The starting design was a 67-residue minibinder of three helices, modelled against a type II toxin-antitoxin system PemK/MazF family toxin from Bacillota. Its second helix lay across the target's strands and loops, flanked by contacts from the first and third. All structures were computer models, and effects on binding were predicted by scoring their interfaces rather than measured.

Target sequence: MTGKAYVSTFQYYDIRSKKMSFKSRPVLVIGQADTSDYVVLPISRVTNKANLDNYYDVPIDPTDAPKMNLKQLSYVRTHKQTVVNAASLTKEIIDFRTEYEEIYLKILSKVEEFQSDLIKNAI

Starting binder sequence: QDEEEIEILRQLSLEELLEMVDEHEESIGFYIDYFGGELDDPEVRQILEMMQESYRLAKLVYEEKKQ

A model of the two together, with the target as the first chain:
Amino acid sequence: MTGKAYVSTFQYYDIRSKKMSFKSRPVLVIGQADTSDYVVLPISRVTNKANLDNYYDVPIDPTDAPKMNLKQLSYVRTHKQTVVNAASLTKEIIDFRTEYEEIYLKILSKVEEFQSDLIKNAI
Amino acid sequence: QDEEEIEILRQLSLEELLEMVDEHEESIGFYIDYFGGELDDPEVRQILEMMQESYRLAKLVYEEKKQ
Repeated sequence: MTGKAYVSTFQYYDIRSKKMSFKSRPVLVIGQADTSDYVVLPISRVTNKANLDNYYDVPIDPTDAPKMNLKQLSYVRTHKQTVVNAASLTKEIIDFRTEYEEIYLKILSKVEEFQSDLIKNAI
Repeated sequence: QDEEEIEILRQLSLEELLEMVDEHEESIGFYIDYFGGELDDPEVRQILEMMQESYRLAKLVYEEKKQ
């Protein structure tokens, strides 16, 4: 699963509506936390641009990664890594590491920087 | 159920509602792109119905407040 982009479909509690909801979004798998849990980066169009991180949100133009089937400019949120269960990785989109190696390595570089800063600040 | 959720949603700003509507729309569209051919599966139908209901209520309140 590592290096592949997946459709992630999961139930969540939406604090805005105070109700359980479902969300489906593309994610990039970057690692495994245990036997059935994976570390992923969400991919989103980030509608409220005030939430955009100019450094850690890595842009993907649909024309630069056409096999991702994105409808508009989207971002890999390298500072928003999440652990998800394999059951929520509902369909493989593409082998992102193989198809888009240059973009993939750039994404991992940002994750590395974020994790390094995270650890420095936790000390 | 609907009335309680609608009252909660009315407490959100127009910007928050627009963001919520847009997120639901993106999510539903993405799900349909990959699972729209599998609607004979009752689990797929149920998930889509729950997404669409959340979208419907958010959009209803957004349209109400926009006017």

The binder's F30, Y31, Y34 and F35 formed an aromatic patch over target residues including V7, T9, P26 and I93, while its I47, M50 and M51 gathered around target F22. Acidic binder side chains paired with the target's R16, K19, R45, K71 and K91. This design was the first baseline, and each new design was built on, and compared with, the best so far.

The first design combined E5D, I8F and Y31F and scored far below the baseline. Binder E5 had formed a salt bridge with target K19, I8 had rested against target S17 and K18, and Y31 against target T9 and S24. The substitutions shortened an acid, enlarged a hydrophobic side chain and removed a hydroxyl, but no reliable pose emerged to show which mattered.

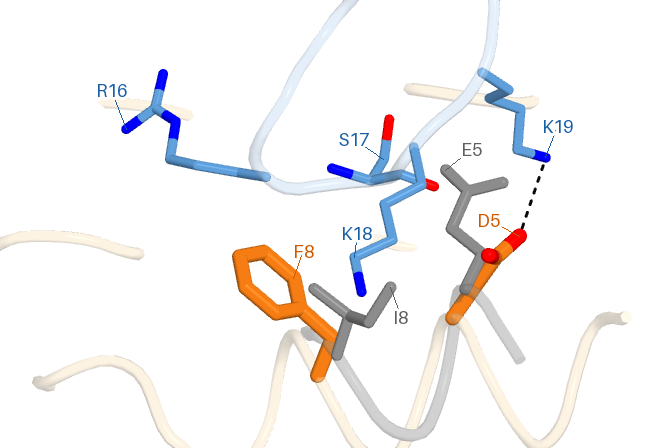
I8F and E5D beside target R16, S17, K18 and K19, with old side chains in gray, new ones in orange and target residues in blue. Throughout, dashed lines are the polar contacts of just the one model drawn; the text counts only contacts that most of the models share.

E19P with Y31R also ranked far lower, and the model could not place the binder with confidence. Binder E19 had hydrogen-bonded to target N51. Proline may have disturbed the second helix, while arginine replaced the ring over target T9 and S24 with a positive charge facing an already basic surface.

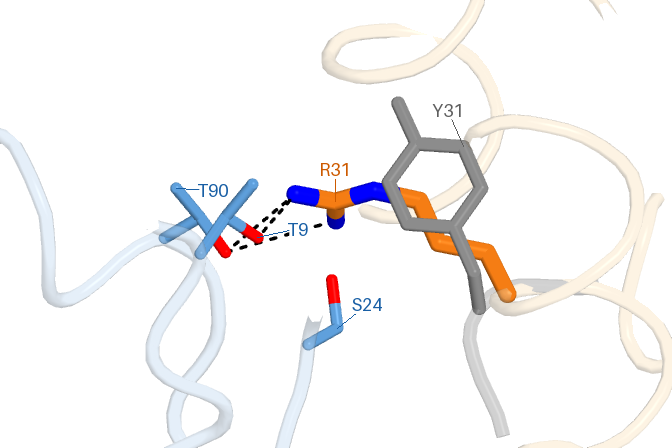
Y31R with target T9, S24 and T90.

A design carrying L18Q, F30Y, M50S and K66A outperformed the baseline in silico and replaced it. Binder positions 18 and 66 had no persistent target contact before or after, and S50 still touched target F22. Y30 kept target P26 but lost the phenylalanine's packing against target V7, R25 and I93. These contacts did not explain the gain, and no single substitution could be credited.

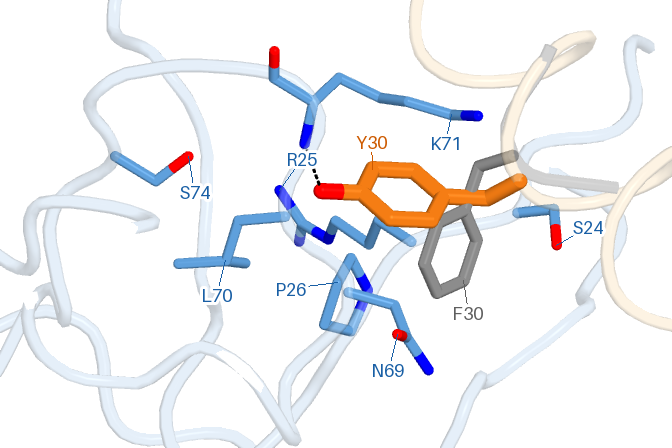
F30Y among target S24, R25, P26, N69, L70, K71 and S74.

Introducing M20E and E23D left predicted affinity essentially unchanged, so the baseline stood. Both binder positions had engaged target R16. Now E20 paired with target K23, and D23 with target K23 and R25, while the first helix lost some packing. The new salt bridges may simply have offset what was given up.

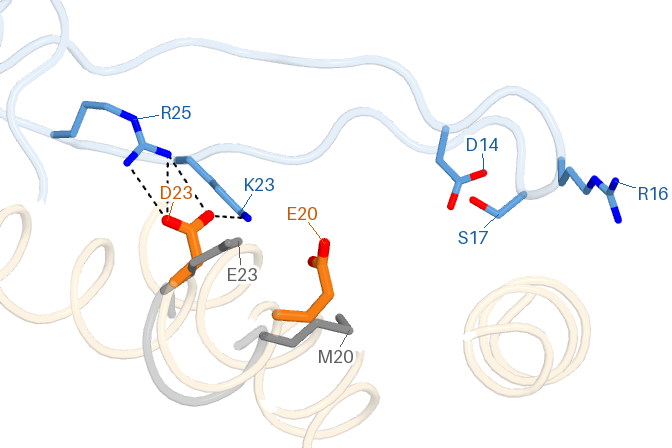
E23D and M20E with target D14, R16, S17, K23 and R25.

E5V together with L12V was predicted to weaken binding and was not kept. Valine at binder position 5 could not form the salt bridge to target K19, and at position 12 it only grazed target R16, against which leucine had packed. The shorter side chains probably loosened this end of the interface.

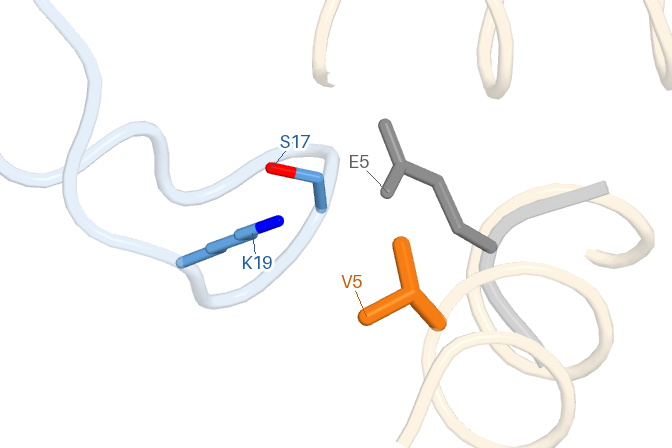
E5V near target S17 and K19.

The combination of D22T, E26Q and Y30Q underperformed in silico. Binder D22 had made a salt bridge with target R45 and packed against target T47, whereas threonine held neither. Q26 lost the glutamate's hydrogen bond to the backbone of target R45, although Q30 still reached target P26. Removing two acids beside an arginine was a plausible cause.

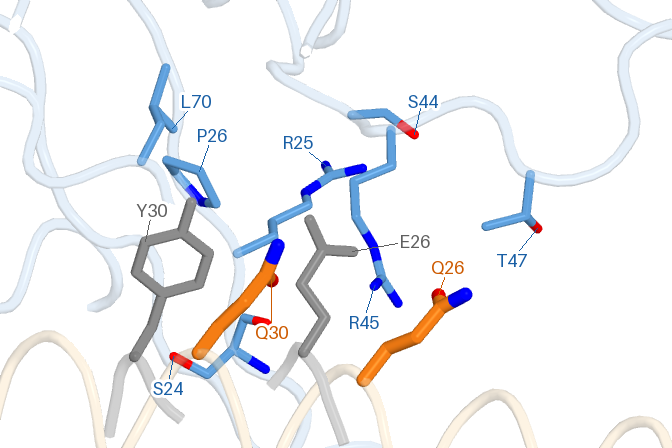
Y30Q and E26Q with target S24, R25, P26, S44, R45, T47 and L70.

With E26Y alone, predicted affinity decreased. The tyrosine lay against target R45 but made no hydrogen bond to its backbone, and binder E15 and E19 lost their contacts with target N48. This suggested that the glutamate supplied polar interactions that packing could not replace.

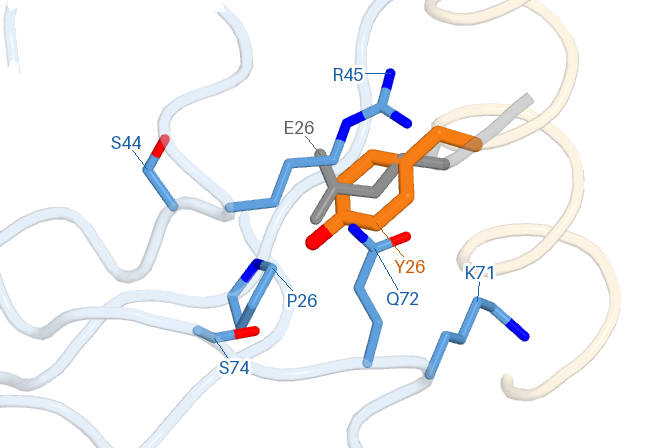
E26Y with target P26, S44, R45, K71, Q72 and S74.

The next design, with E26D, Y30W, Y31S and E38K, ranked lower. The binder shifted, with D26 hydrogen-bonding to target V46 and T47 instead of R45. W30 covered target V7, R25 and P26, and S31 traded ring packing for a hydrogen bond to the backbone of target S24. The charge reversal at binder position 38 removed the salt bridge to target K91, and the first helix lost its hold on target K19. The new contacts apparently did not repay these losses.

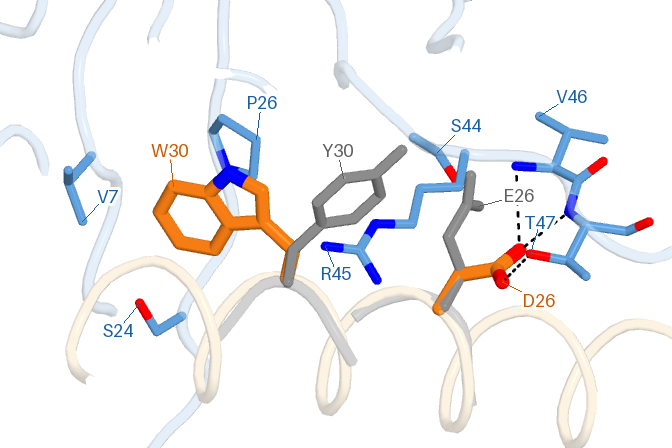
Y30W and E26D with target V7, S24, P26, S44, R45, V46 and T47, the old binder superposed on the new pose.

E26R, E38D and S54P together scored far below the baseline. Binder D38 preserved the salt bridge to target K91, but R26 brought a positive charge close to target R45. P54 removed the serine's hydrogen bond to target K19 and placed a proline within the third helix. Charge repulsion and helix distortion could both have contributed.

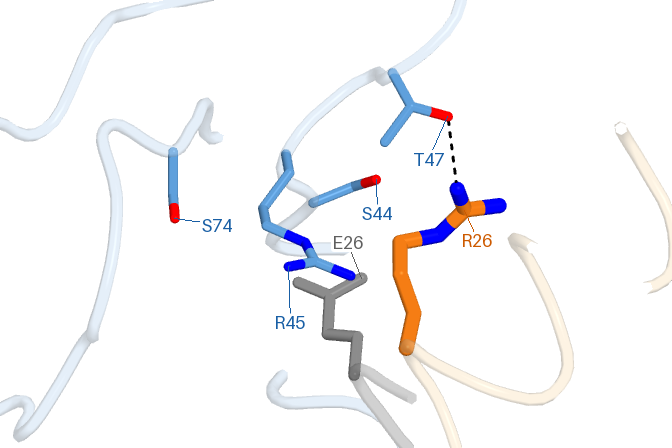
E26R with target S44, R45, T47 and S74.

The single substitution E26F was predicted to weaken binding. The ring packed against target P26, S44 and R45, but could not hydrogen-bond to the backbone of R45. As with tyrosine, aromatic bulk seemed a poor exchange for the carboxylate, and the binder retained E26.

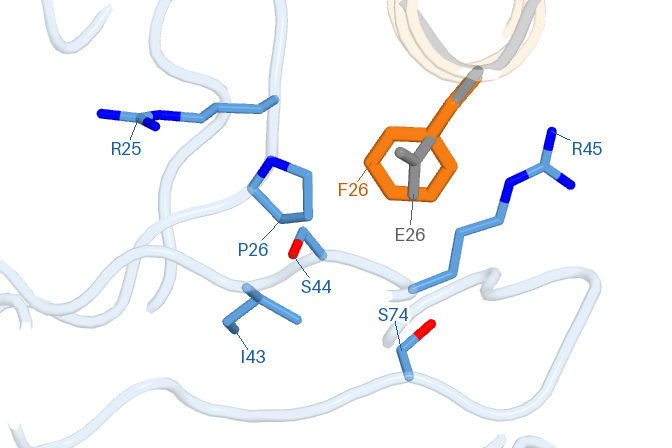
E26F among target R25, P26, I43, S44, R45 and S74.

S54A scored level with the baseline and was not adopted. Alanine gave up the hydrogen bond to target K19 and made no lasting contact of its own. The serine's bond therefore appeared to be worth little, unless alanine's preference for helices compensated for it.

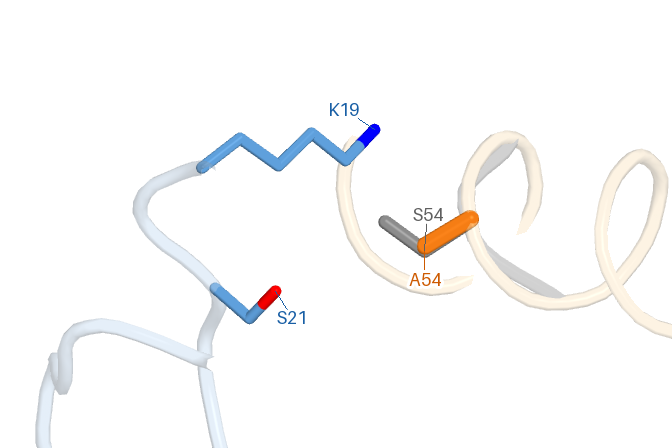
S54A near target K19 and S21.

A design with E23K, F35R and E38L ranked far lower and yielded no dependable pose. In the binder, E23 had paired with target R16, E38 with target K91, and F35 had packed against target T90 and K91. Removing two acids and adding two bases probably made the binder a poor match for this positively charged surface.

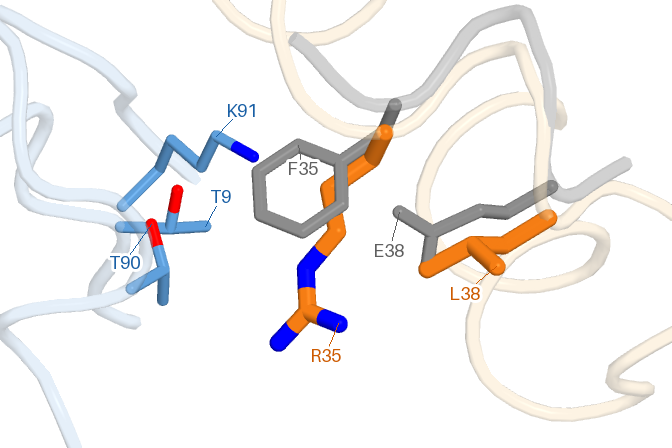
F35R and E38L with target T9, T90 and K91.

With H24K, predicted affinity increased, and this design became the baseline. The histidine had made no consistent target contact, whereas the longer, charged lysine formed a salt bridge with target D14. Binder E26 also gained a hydrogen bond to target S44, although the contacts with target N48 were lost. Positive charge seemed useful here because it had an acidic partner within reach.

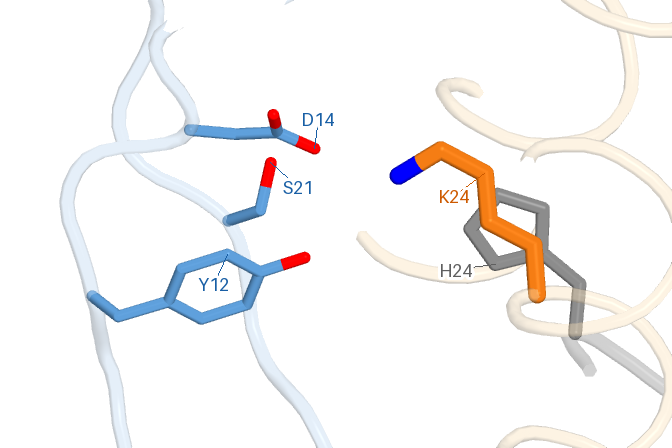
H24K with target Y12, D14 and S21.

E19A, K24Y and Y30E in combination underperformed the new baseline in silico. Binder position 19 had little target contact in either form. Y24 replaced the salt bridge to target D14 with hydrogen bonds to target D14 and S21, while E30 gained a salt bridge to target R45 but no longer packed against target R25. The lysine's charge, the ring at position 30, or both may have been worth more than their replacements.

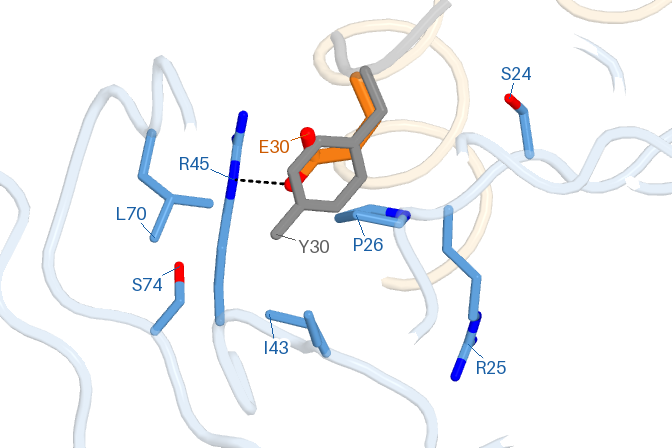
Y30E among target S24, R25, P26, I43, R45, L70 and S74.

M51L with S54D ranked higher and was carried forward. Binder L51 packed against target F22 as methionine had. D54 formed a salt bridge with target K19, where the serine in this baseline had only brushed target S21. That charge pair was a plausible source of the gain, although the substitutions were not tested separately and binder K24 lost its pairing with target D14.

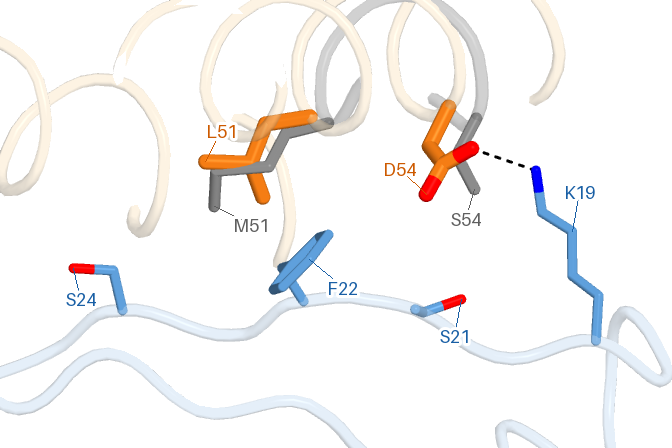
M51L and S54D with target K19, S21, F22 and S24.

Adding E5T, D33N and Q46M was predicted to strengthen binding, and the baseline was updated again. Binder T5 gave up the salt bridge to target K19, which D54 still engaged. N33 exchanged a salt bridge with target K71 for packing against it and a hydrogen bond to the backbone of target N69. M46 joined the cluster on target F22, which glutamine had not steadily touched. Better burial of that ring and the new backbone bond may have outweighed the lost charge pairs.

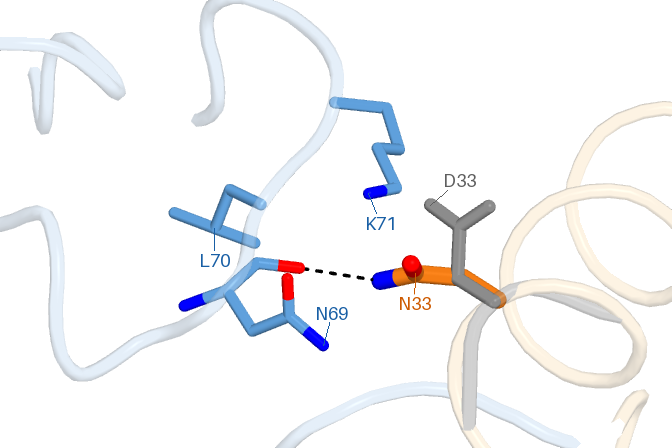
D33N with target N69, L70 and K71, the old binder superposed on the new pose.

E26R paired with Y34L scored far below that baseline. The binder adopted a different pose, in which R26 had none of the glutamate's contacts with target S44 and R45. Binder Y34 had packed against target V7 and I93 and hydrogen-bonded to the backbone of target M68, whereas L34 lay against target F10 and V84. Changing both residues probably removed anchors of the original pose.

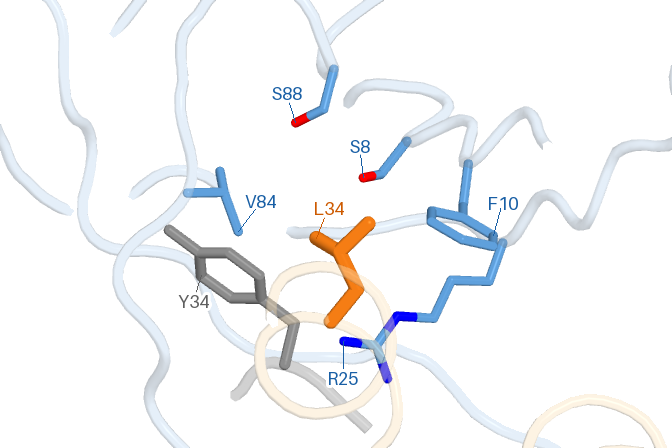
Y34L with target S8, F10, R25, V84 and S88, the old binder superposed on the new pose.

The best design overall thus carried E5T, L18Q, H24K, F30Y, D33N, Q46M, M50S, M51L, S54D and K66A. It ranked far higher than the starting design, and its interface was modelled with confidence.

Final binder sequence: QDEETIEILRQLSLEELQEMVDEKEESIGYYINYFGGELDDPEVRMILESLQEDYRLAKLVYEEKAQ

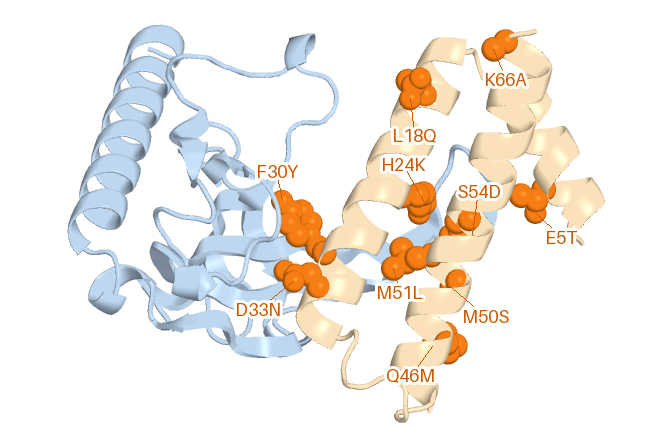
The final complex, with the target in pale blue, the binder in pale orange and side chains that differ from the start as orange spheres.

For this target, the predictions favored a central helix bearing aromatic residues at binder positions 30, 31, 34 and 35, over the target's V7, T9, P26 and I93. In the final model, binder Y30 also hydrogen-bonded to target S74 and the backbone of target R45. Glutamate at binder position 26, bonded to target S44 and R45, had the most consistent support, since every design replacing it ranked lower. The best design placed acids at binder positions 23, 38 and 54 opposite target R16, K91 and K19. Lysine was favored at binder position 24, near target Y12 and D14, as was hydrophobic packing from positions 46, 47 and 51 around target F22. Not every salt bridge was needed, as binder T5 and N33 showed. The predictions argued against aromatic residues at position 26 and, less directly because those substitutions came in groups, against prolines within the helices, loss of the aromatic patch, and positive charges facing the target's arginines and lysines.